# Side-chain substitutions in a nanobody against mRNA interferase

The surface of mRNA interferase covered by this nanobody was a patch of leucine, isoleucine and valine side chains, drawn from helices, strands and loops and bordered by arginines and aspartates. All structures and binding effects described here were computed, not measured.

Target sequence: MGRPGLIWRGEVYYVDLGRPIGHEPAFRRLAVVVSVDILNNGPGGLVIVVPITTASYGLRSHVELEPDGSGLDHTSYARCDQLRVVSVERLSSRQGMIRPDQMRAIDQALRFVLDL

Starting nanobody: EVQLVESGGRLVRTGGSLRLSCAASGSISDVFLYGWFRQAPGKEREVVALIFRKIRITWHADFVKGRFTISRDNAKNTVYLQMNSLKPEDTAVYYCAAADLFENAMYWGQGTQVTVSS

Modelled complex:
């Protein structure tokens, strides 16, 4: 264990969404960790995240998030249909934690998206 | 709980191919993710590839991209790892894993040995 901190389900991070190809700029955005804590802190160095946007598209797979302790400045939306596997090395700064009721809403959206 | 049984590991020559299988059984209804991990002697276990159980998303580690492909057959509750262009550094015990998102739990198989000779 060579890292100073653990990563917990429901935490919000800035995430580097990949290297630019050609002239594309590097892209960084907020995301909520939705993977199990054993994976988050396990041997693979991977997490599954759901990107967060301020844009509302009205989709069932999008979950409204309030700024209460999450590090968000405005009402925002977790786009569960756009979940991604990323290296923990792409997580930069922890912004906060979403509320338990919001995480339960994400669970329902994930069940829908994942056909569970 | 989920039971995972790997098979297909054996000795193969450098440049050869091999397909690993992992049969999943038990309480798999909330399993959202399967994976292949490996552990070489004296090294830590590392992720090789991941596949979502119900959606068409996969992930492969950079050290195996273009050579290994994870896949699944949900009718058989089976996960596969097709390994091509094998190298001696691929020698390891390969483990199947399943993640249950809502129980915050991860299950492992017993492992299957892959040995790649010169």
């Amino acid at each position: 264990m060579g890292r100073p901190g653990l990563i917990w389900r429901g935490e919000v991070y800035y995430v580097d969404l990949g290297r630019p190809i050609g002239h594309e700029p590097a892209f960084r955005r907020l995301a909520v960790v939705v993977s199990v804590d054993i994976l988050n802190n396990g041997p693979g160095g991977l997490v599954i995240v759901v990107p967060i946007t301020t844009a509302s598209y009205g989709l069932r797979s999008h979950v409204e998030l309030e700024p209460d302790g999450s590090g968000l400045d405005h009402t925002s939306y977790a786009r569960c249909d756009q979940l991604r596997v990323v290296s923990v090395e792409r997580l930069s700064s922890r912004q906060g934690m979403i509320r338990p009721d919001q995480m339960r809403a994400i669970d329902q959206a994930l069940r829908f998206v994942l056909d569970l | 709980e989920v039971q995972l049984v790997e098979s297909g590991g054996r000795l193969v020559r450098t440049g050869g191919s091999l397909r690993l299988s992992c049969a999943a059984s038990g309480s798999i209804s909330d399993v959202f993710l399967y994976g292949w991990f490996r552990q070489a002697p004296g090294k830590e276990r590392e992720v090789v590839a991941l596949i979502f159980r119900k959606i068409r998303i996969t992930w492969h580690a950079d050290f195996v991209k273009g050579r290994f492909t994870i896949s699944r057959d949900n009718a058989k509750n089976t996960v596969y790892l097709q390994m091509n262009s094998l190298k001696p550094e691929d020698t390891a015990v390969y483990y199947c894993a399943a993640a249950d998102l809502f129980e915050n739990a991860m299950y492992w198989g017993q492992g299957t040995q892959v040995t790649v000779s010169s």

Residues are numbered sequentially along each chain, not by an antibody convention. Each candidate was made from the current lead, the best design up to that point, and compared with it.

## Ile57 to Met

The Ile57 to Met candidate was set against the starting design, and its predicted binding was superior. This CDR2 residue only grazed the target's Leu83 both before and after, so the contacts did not explain the gain. Met57 was carried forward.

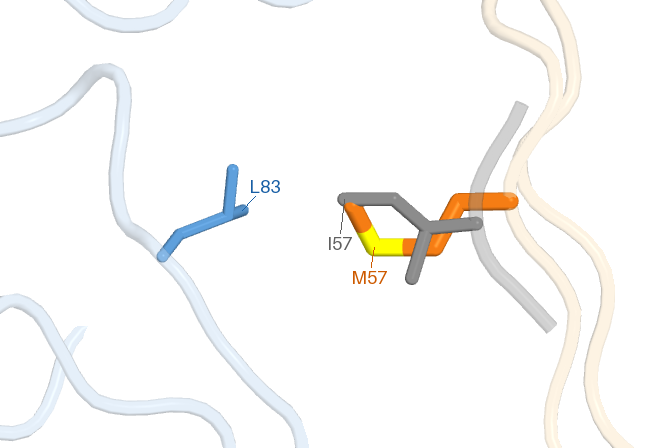
Ile57 to Met, with the old side chain in gray, the new one in orange and the target's Leu83 in blue. Here and below, any dashes link polar atoms that lie close in one sampled model; a bond that most other predictions lack is treated as absent in the text.

## Ile55 to Val

With Ile55 changed to Val, the binder was predicted to underperform the current lead by a wide margin. Ile55, in CDR2, had rested against the target's Leu114, and the candidate could not be placed reliably. Valine is one carbon smaller and may have fallen short of that leucine.

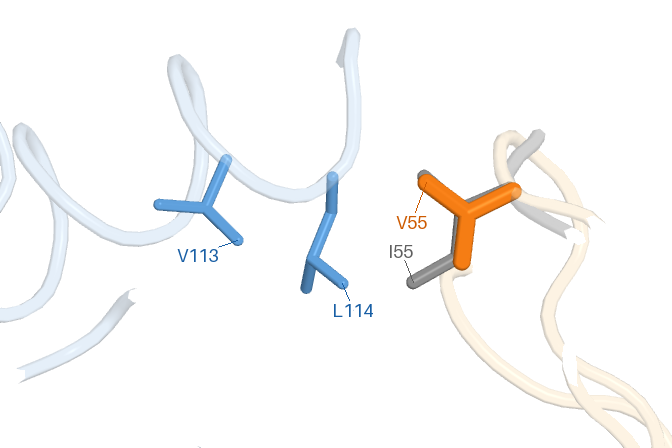
Ile55 to Val, overlaid on the earlier pose beside target Val113 and Leu114.

## Ser29 to Trp

Following Ser29 to Trp, the nanobody was expected to bind far more weakly. The CDR1 serine had only brushed the target's Leu116, and no dependable complex emerged with tryptophan. A light contact need not mean spare room, and the large ring may have crowded the loop.

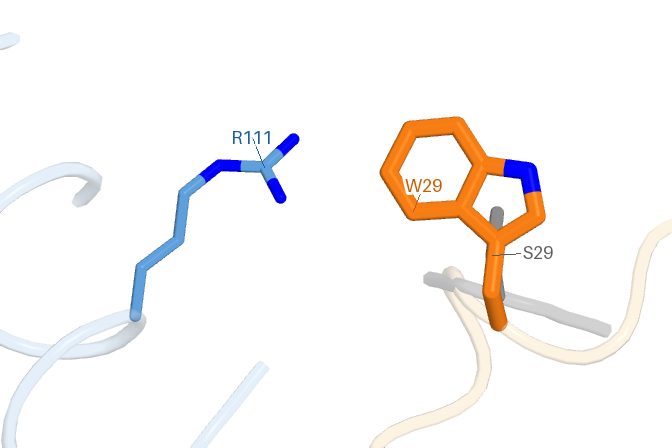
Ser29 to Trp, superimposed on the earlier pose near target Arg111.

## Phe32 to Leu

For Phe32 to Leu, the computed verdict was an equivalent binder. Leucine kept this CDR1 position against the target's Leu114 and Leu116 but no longer reached Ile48. Nearby contacts shifted both ways: binder Leu101 gained a backbone hydrogen bond to target Arg9, for example, while binder Lys54 lost its bond to the backbone of target Asp115. The aromatic ring appeared dispensable, but the substitution was not kept.

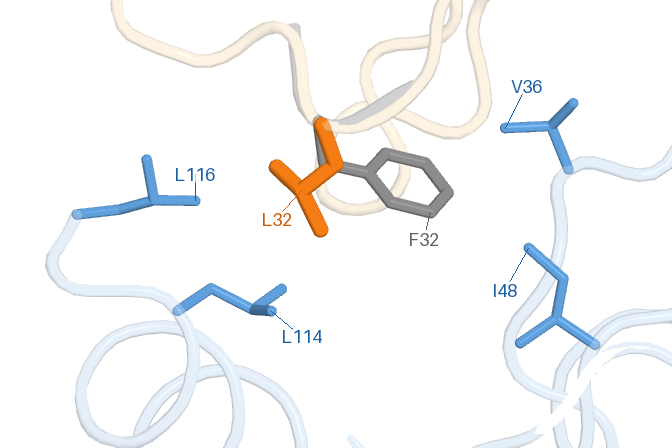
Phe32 to Leu among target Val36, Ile48, Leu114 and Leu116.

## Ile55 to Leu and Trp59 to Gln

Ile55 to Leu with Trp59 to Gln yielded a binder predicted to grip less firmly than the current lead. In CDR2, Ile55 had met the target's Leu114, and Trp59 had covered its strand residues Leu46 and Val85. The new pose was uncertain. Polar glutamine would plausibly cover those strands poorly, although the two effects could not be separated.

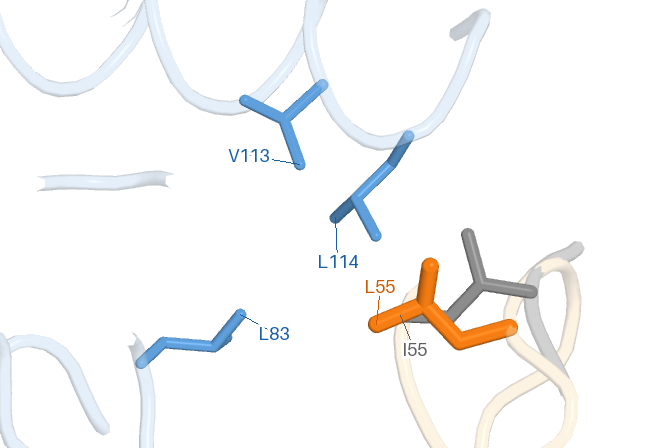
Ile55 to Leu with target Leu83, Val113 and Leu114.

## Phe52 to Asn

Set against the current lead, the Phe52 to Asn candidate showed far inferior predicted binding. The CDR2 ring had nestled among the target's Ile48, Leu83, Val85 and Leu114. No trustworthy pose was found for the candidate, whose small polar amide probably could not fill that hydrophobic space.

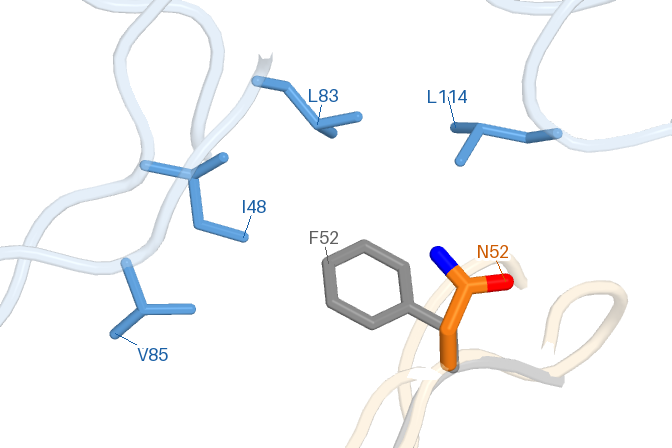
Phe52 to Asn, laid onto the earlier pose among target Ile48, Leu83, Val85 and Leu114.

## Leu50 to Thr

When Leu50 to Thr was assessed, the modelled binder greatly underperformed the current lead. Leu50, in CDR2, had only skimmed the target's Leu46 and Val85, and the candidate's placement was unresolved. Such light contacts did not account for the loss, though leucine may have supported neighbouring binder side chains.

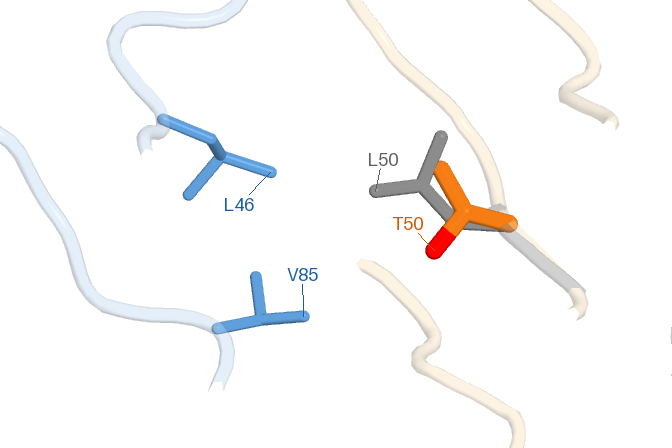
Leu50 to Thr, overlaid on the earlier pose near target Leu46 and Val85.

## Phe32 to Ala and Phe102 to Leu

Following Phe32 to Ala and Phe102 to Leu, the nanobody was predicted to bind much more strongly. Ala32 gave up the target's Ile48 and retained only a light touch on Leu114 and Leu116. In CDR3, Phe102 had lain against the target's helical Asp107 and Arg111, and leucine kept both while adding Leu110 and Leu116.

Binder Leu101 traded target Leu110 for Ile48 and formed a backbone hydrogen bond to target Arg9, which binder Asn104 now also touched. Binder Arg45 and Met106 lost contact with target Pro43 and Leu39, respectively. Removing two rigid rings may have let CDR3 settle more closely, but neither substitution could be credited alone. Both were carried forward.

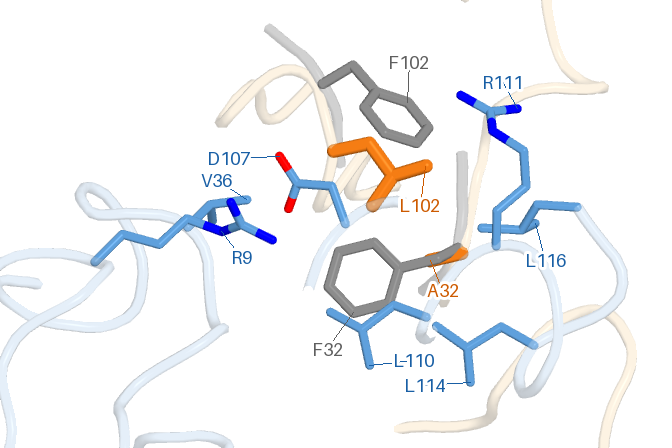
Phe32 to Ala and Phe102 to Leu with target Arg9, Asp107, Leu110, Arg111, Leu114 and Leu116.

## Phe52 to Leu and Met106 to Ser

The predicted verdict on Phe52 to Leu with Met106 to Ser was a severely impaired binder. Phe52 had engaged the target's Ile48, Leu83 and Leu114, while Met106, in CDR3, had met its Val36 and Ile38. The new contacts could not be established. Both substitutions removed nonpolar surface, so either could have been responsible.

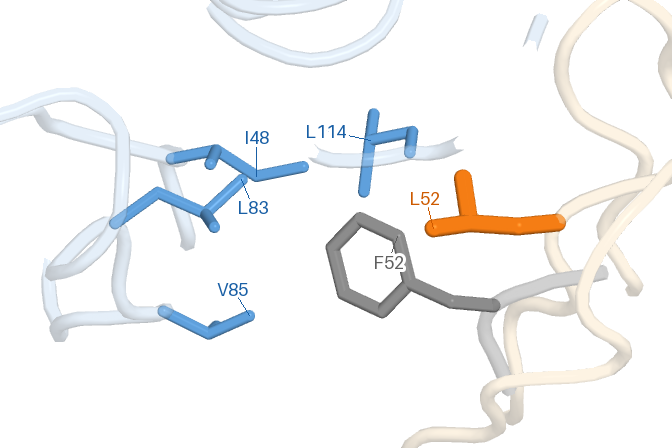
Phe52 to Leu among target Ile48, Leu83, Val85 and Leu114.

## Leu101 to Trp

Leu101 to Trp produced a binder expected to hold the target far less firmly. The CDR3 leucine had fitted against the target's Ser35 and Ile48, with a backbone hydrogen bond to Arg9. The candidate had no convincing pose, perhaps because tryptophan was too bulky for the loop to sit so close.

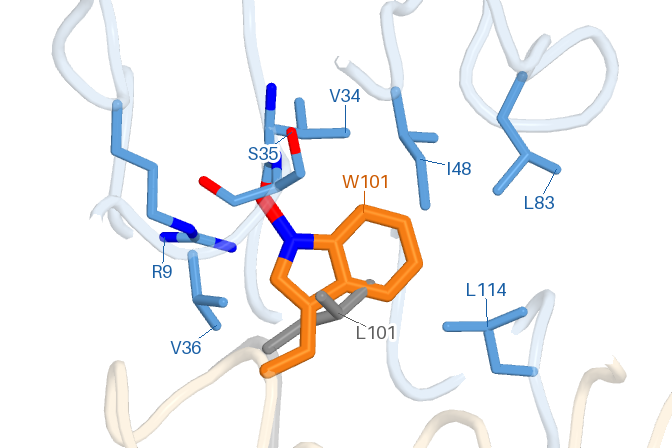
Leu101 to Trp with target residues including Arg9, Ser35 and Ile48.

## Phe52 to Tyr and Asn104 to Asp

The candidate combining Phe52 to Tyr and Asn104 to Asp was compared with the current lead, and its computed binding was far inferior. Asn104, in CDR3, had touched the target's Arg9 and Val36 and hydrogen-bonded to the backbone and side chain of Asp37. No reliable structure resulted. Aspartate may have repelled that acidic residue, or tyrosine's hydroxyl may have sat poorly among target Ile48, Leu83 and Leu114.

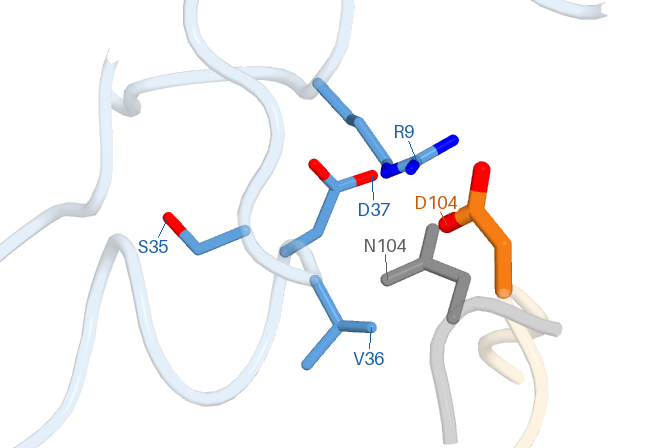
Asn104 to Asp beside target Arg9, Ser35, Val36 and Asp37.

## Phe52 to Tyr and Arg53 to Trp

With Phe52 to Tyr and Arg53 to Trp, the binder was predicted to fall far short of the current lead. Arg53, in CDR2, had made only glancing contact with the target's Leu116, and the new binding geometry was unclear. A second loss involving Tyr52 suggested that its hydrophobic surroundings disfavored a hydroxyl, but tyrosine was never tried alone.

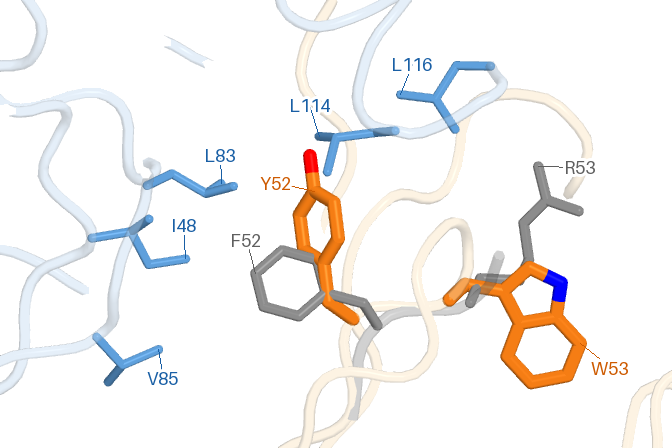
Phe52 to Tyr and Arg53 to Trp, laid onto the earlier pose with target Ile48, Leu83, Val85, Leu114 and Leu116.

## Leu50 to Ile

After Leu50 to Ile, the nanobody was expected to bind about as strongly as before. Isoleucine still brushed the target's Leu46, though no longer Val85. Contacts gained elsewhere, including a salt bridge from binder Asp30 to target Arg111, brought no clear benefit. Read alongside threonine, this suggested a need for a nonpolar side chain of leucine's size. Leu50 stayed.

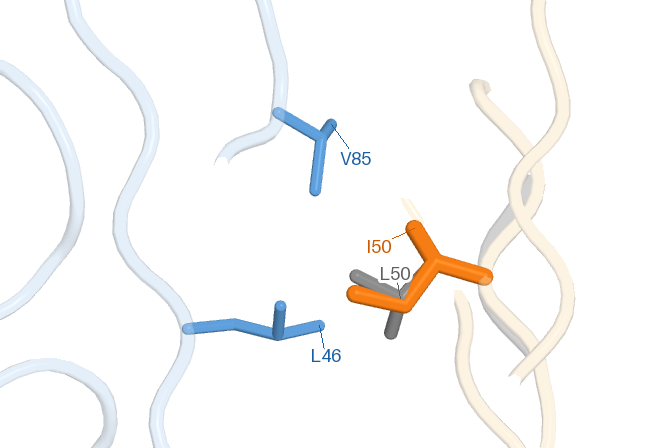
Leu50 to Ile near target Leu46 and Val85.

## Lys54 to Asn

For Lys54 to Asn, the computed verdict was a greatly impaired binder. The CDR2 lysine had lain along the target's Asp115, forming a salt bridge and a hydrogen bond to its backbone. The candidate could not be positioned with confidence, and short, neutral asparagine probably lacked the necessary reach and charge.

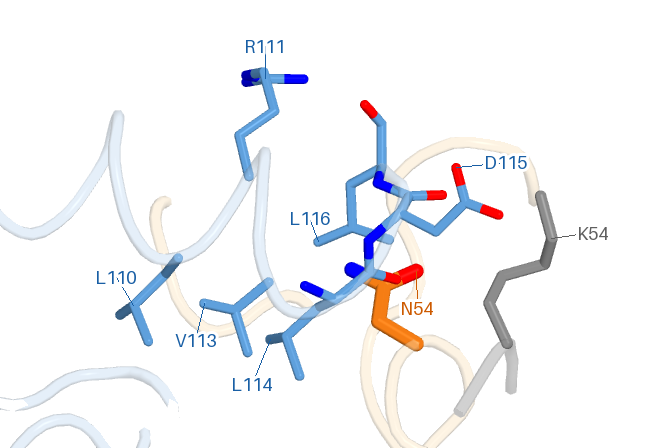
Lys54 to Asn, superimposed on the earlier pose near target Leu114, Asp115 and Leu116.

## Ile55 to Ser and Leu101 to Thr

Ile55 to Ser with Leu101 to Thr yielded a much looser predicted grip than the current lead's. Ile55 had contacted the target's Leu114, and Leu101 its Arg9, Ser35 and Ile48. No firm pose emerged. Both replacements were smaller and more polar, so lost hydrophobic packing at either site was a plausible cause.

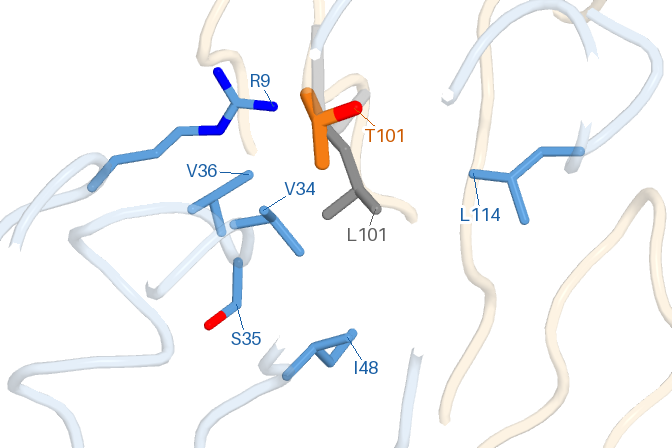
Leu101 to Thr, overlaid on the earlier pose near target Arg9, Ser35 and Ile48.

## Ala105 to Lys

The Ala105 to Lys candidate was set against the current lead, and its predicted binding was indistinguishable. Both residues only grazed the target's Val36, suggesting that this CDR3 side chain pointed toward solvent, where length and charge cost little. Ala105 was retained.

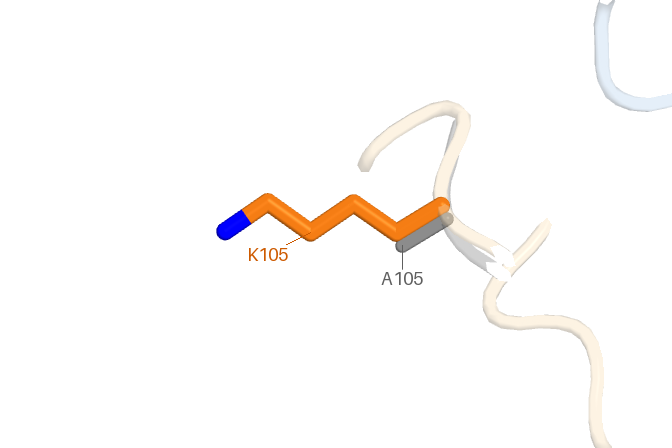
Ala105 to Lys, with no target residue close enough to be drawn.

## Met106 to Tyr

On assessment of Met106 to Tyr, the modelled binder substantially underperformed the current lead. Methionine had fitted against the target's Val36 and Ile38, whereas tyrosine gave no dependable arrangement. A rigid ring may have been unable to follow a surface that suited a flexible chain.

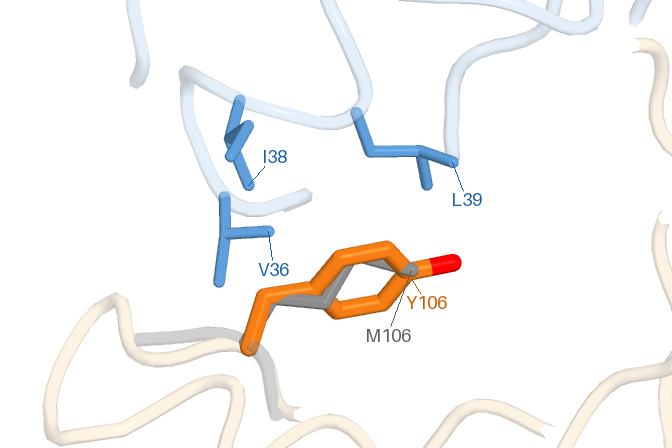
Met106 to Tyr beside target Val36, Ile38 and Leu39.

## Leu33 to Met

Following Leu33 to Met, the nanobody was predicted to bind far more weakly. This CDR1 position pressed against the target's Ile48 with either side chain, so the contacts left the loss unexplained. Leucine's branched shape may have mattered.

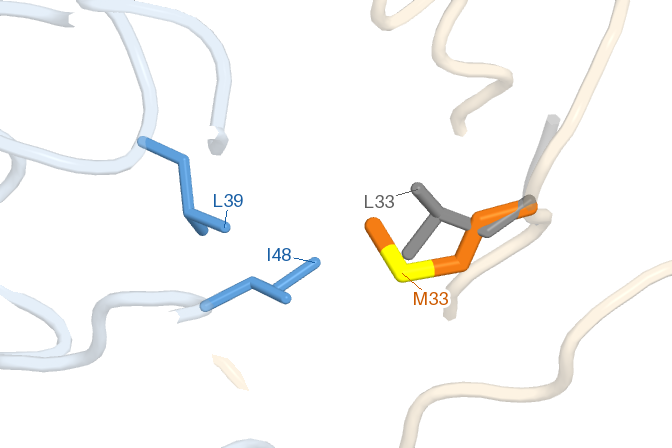
Leu33 to Met with target Leu39 and Ile48.

## Ala99 to Ile

The predicted verdict on Ala99 to Ile was an improved binder. The CDR3 alanine had scarcely reached the target's Val36, whereas isoleucine packed against it. The binder's framework Phe37 also gained contact with target Leu39, while binder Phe52 and Leu101 lost target Ile48. Filling space beside the valine apparently outweighed those losses, and Ile99 was kept.

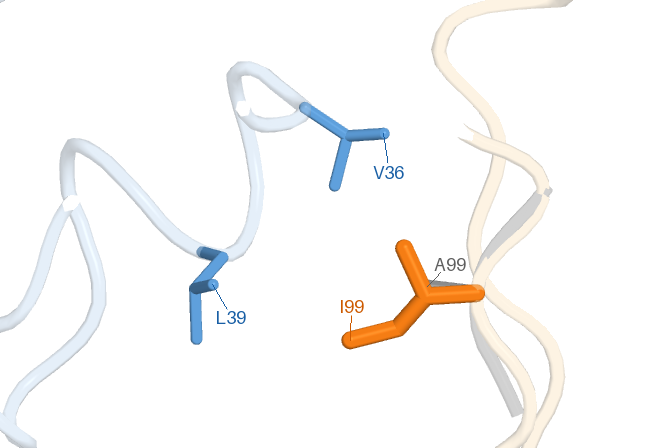
Ala99 to Ile beside target Val36 and Leu39.

## The resulting design

The best design carried Phe32 to Ala, Ile57 to Met, Ala99 to Ile and Phe102 to Leu. Its predicted binding was far better than the starting nanobody's, and its interface was modelled with confidence.

Final sequence: EVQLVESGGRLVRTGGSLRLSCAASGSISDVALYGWFRQAPGKEREVVALIFRKIRMTWHADFVKGRFTISRDNAKNTVYLQMNSLKPEDTAVYYCAAIDLLENAMYWGQGTQVTVSS

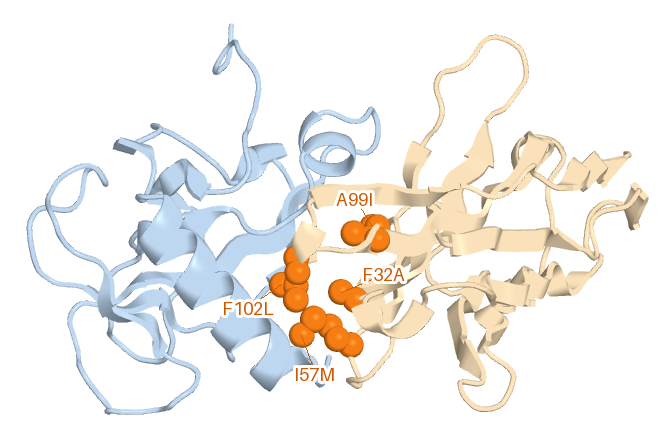
The whole final complex, with the target in pale blue, the binder in pale orange and the substituted side chains as orange spheres.

## What the predictions favored

The predictions favored closely fitted hydrophobic side chains across the target's nonpolar patch. In CDR2, these were Phe52 against target Leu83 and Leu114, Ile55 against Leu114, Trp59 over Leu46 and Val85, and leucine or isoleucine at position 50. In CDR1, leucine at 33 suited target Ile48.

In CDR3, they favored nonaromatic packing: isoleucine at 99 against target Val36, leucine at 101 beside Ser35, and flexible methionine at 106 against Val36 and Ile38. Leucine at 102, paired with alanine at 32, suited the target helix bearing Leu110. The polar border was matched by binder Lys54 at target Asp115 and by the neutral amide of binder Asn104 at target Asp37.

The predictions argued against large rings at binder positions 29, 101 and 106, smaller or polar residues at 50, 52 and 55, methionine at 33, and loss of the lysine at 54. An acid at 104 and glutamine at 59 also looked unfavorable, though each appeared only alongside another substitution.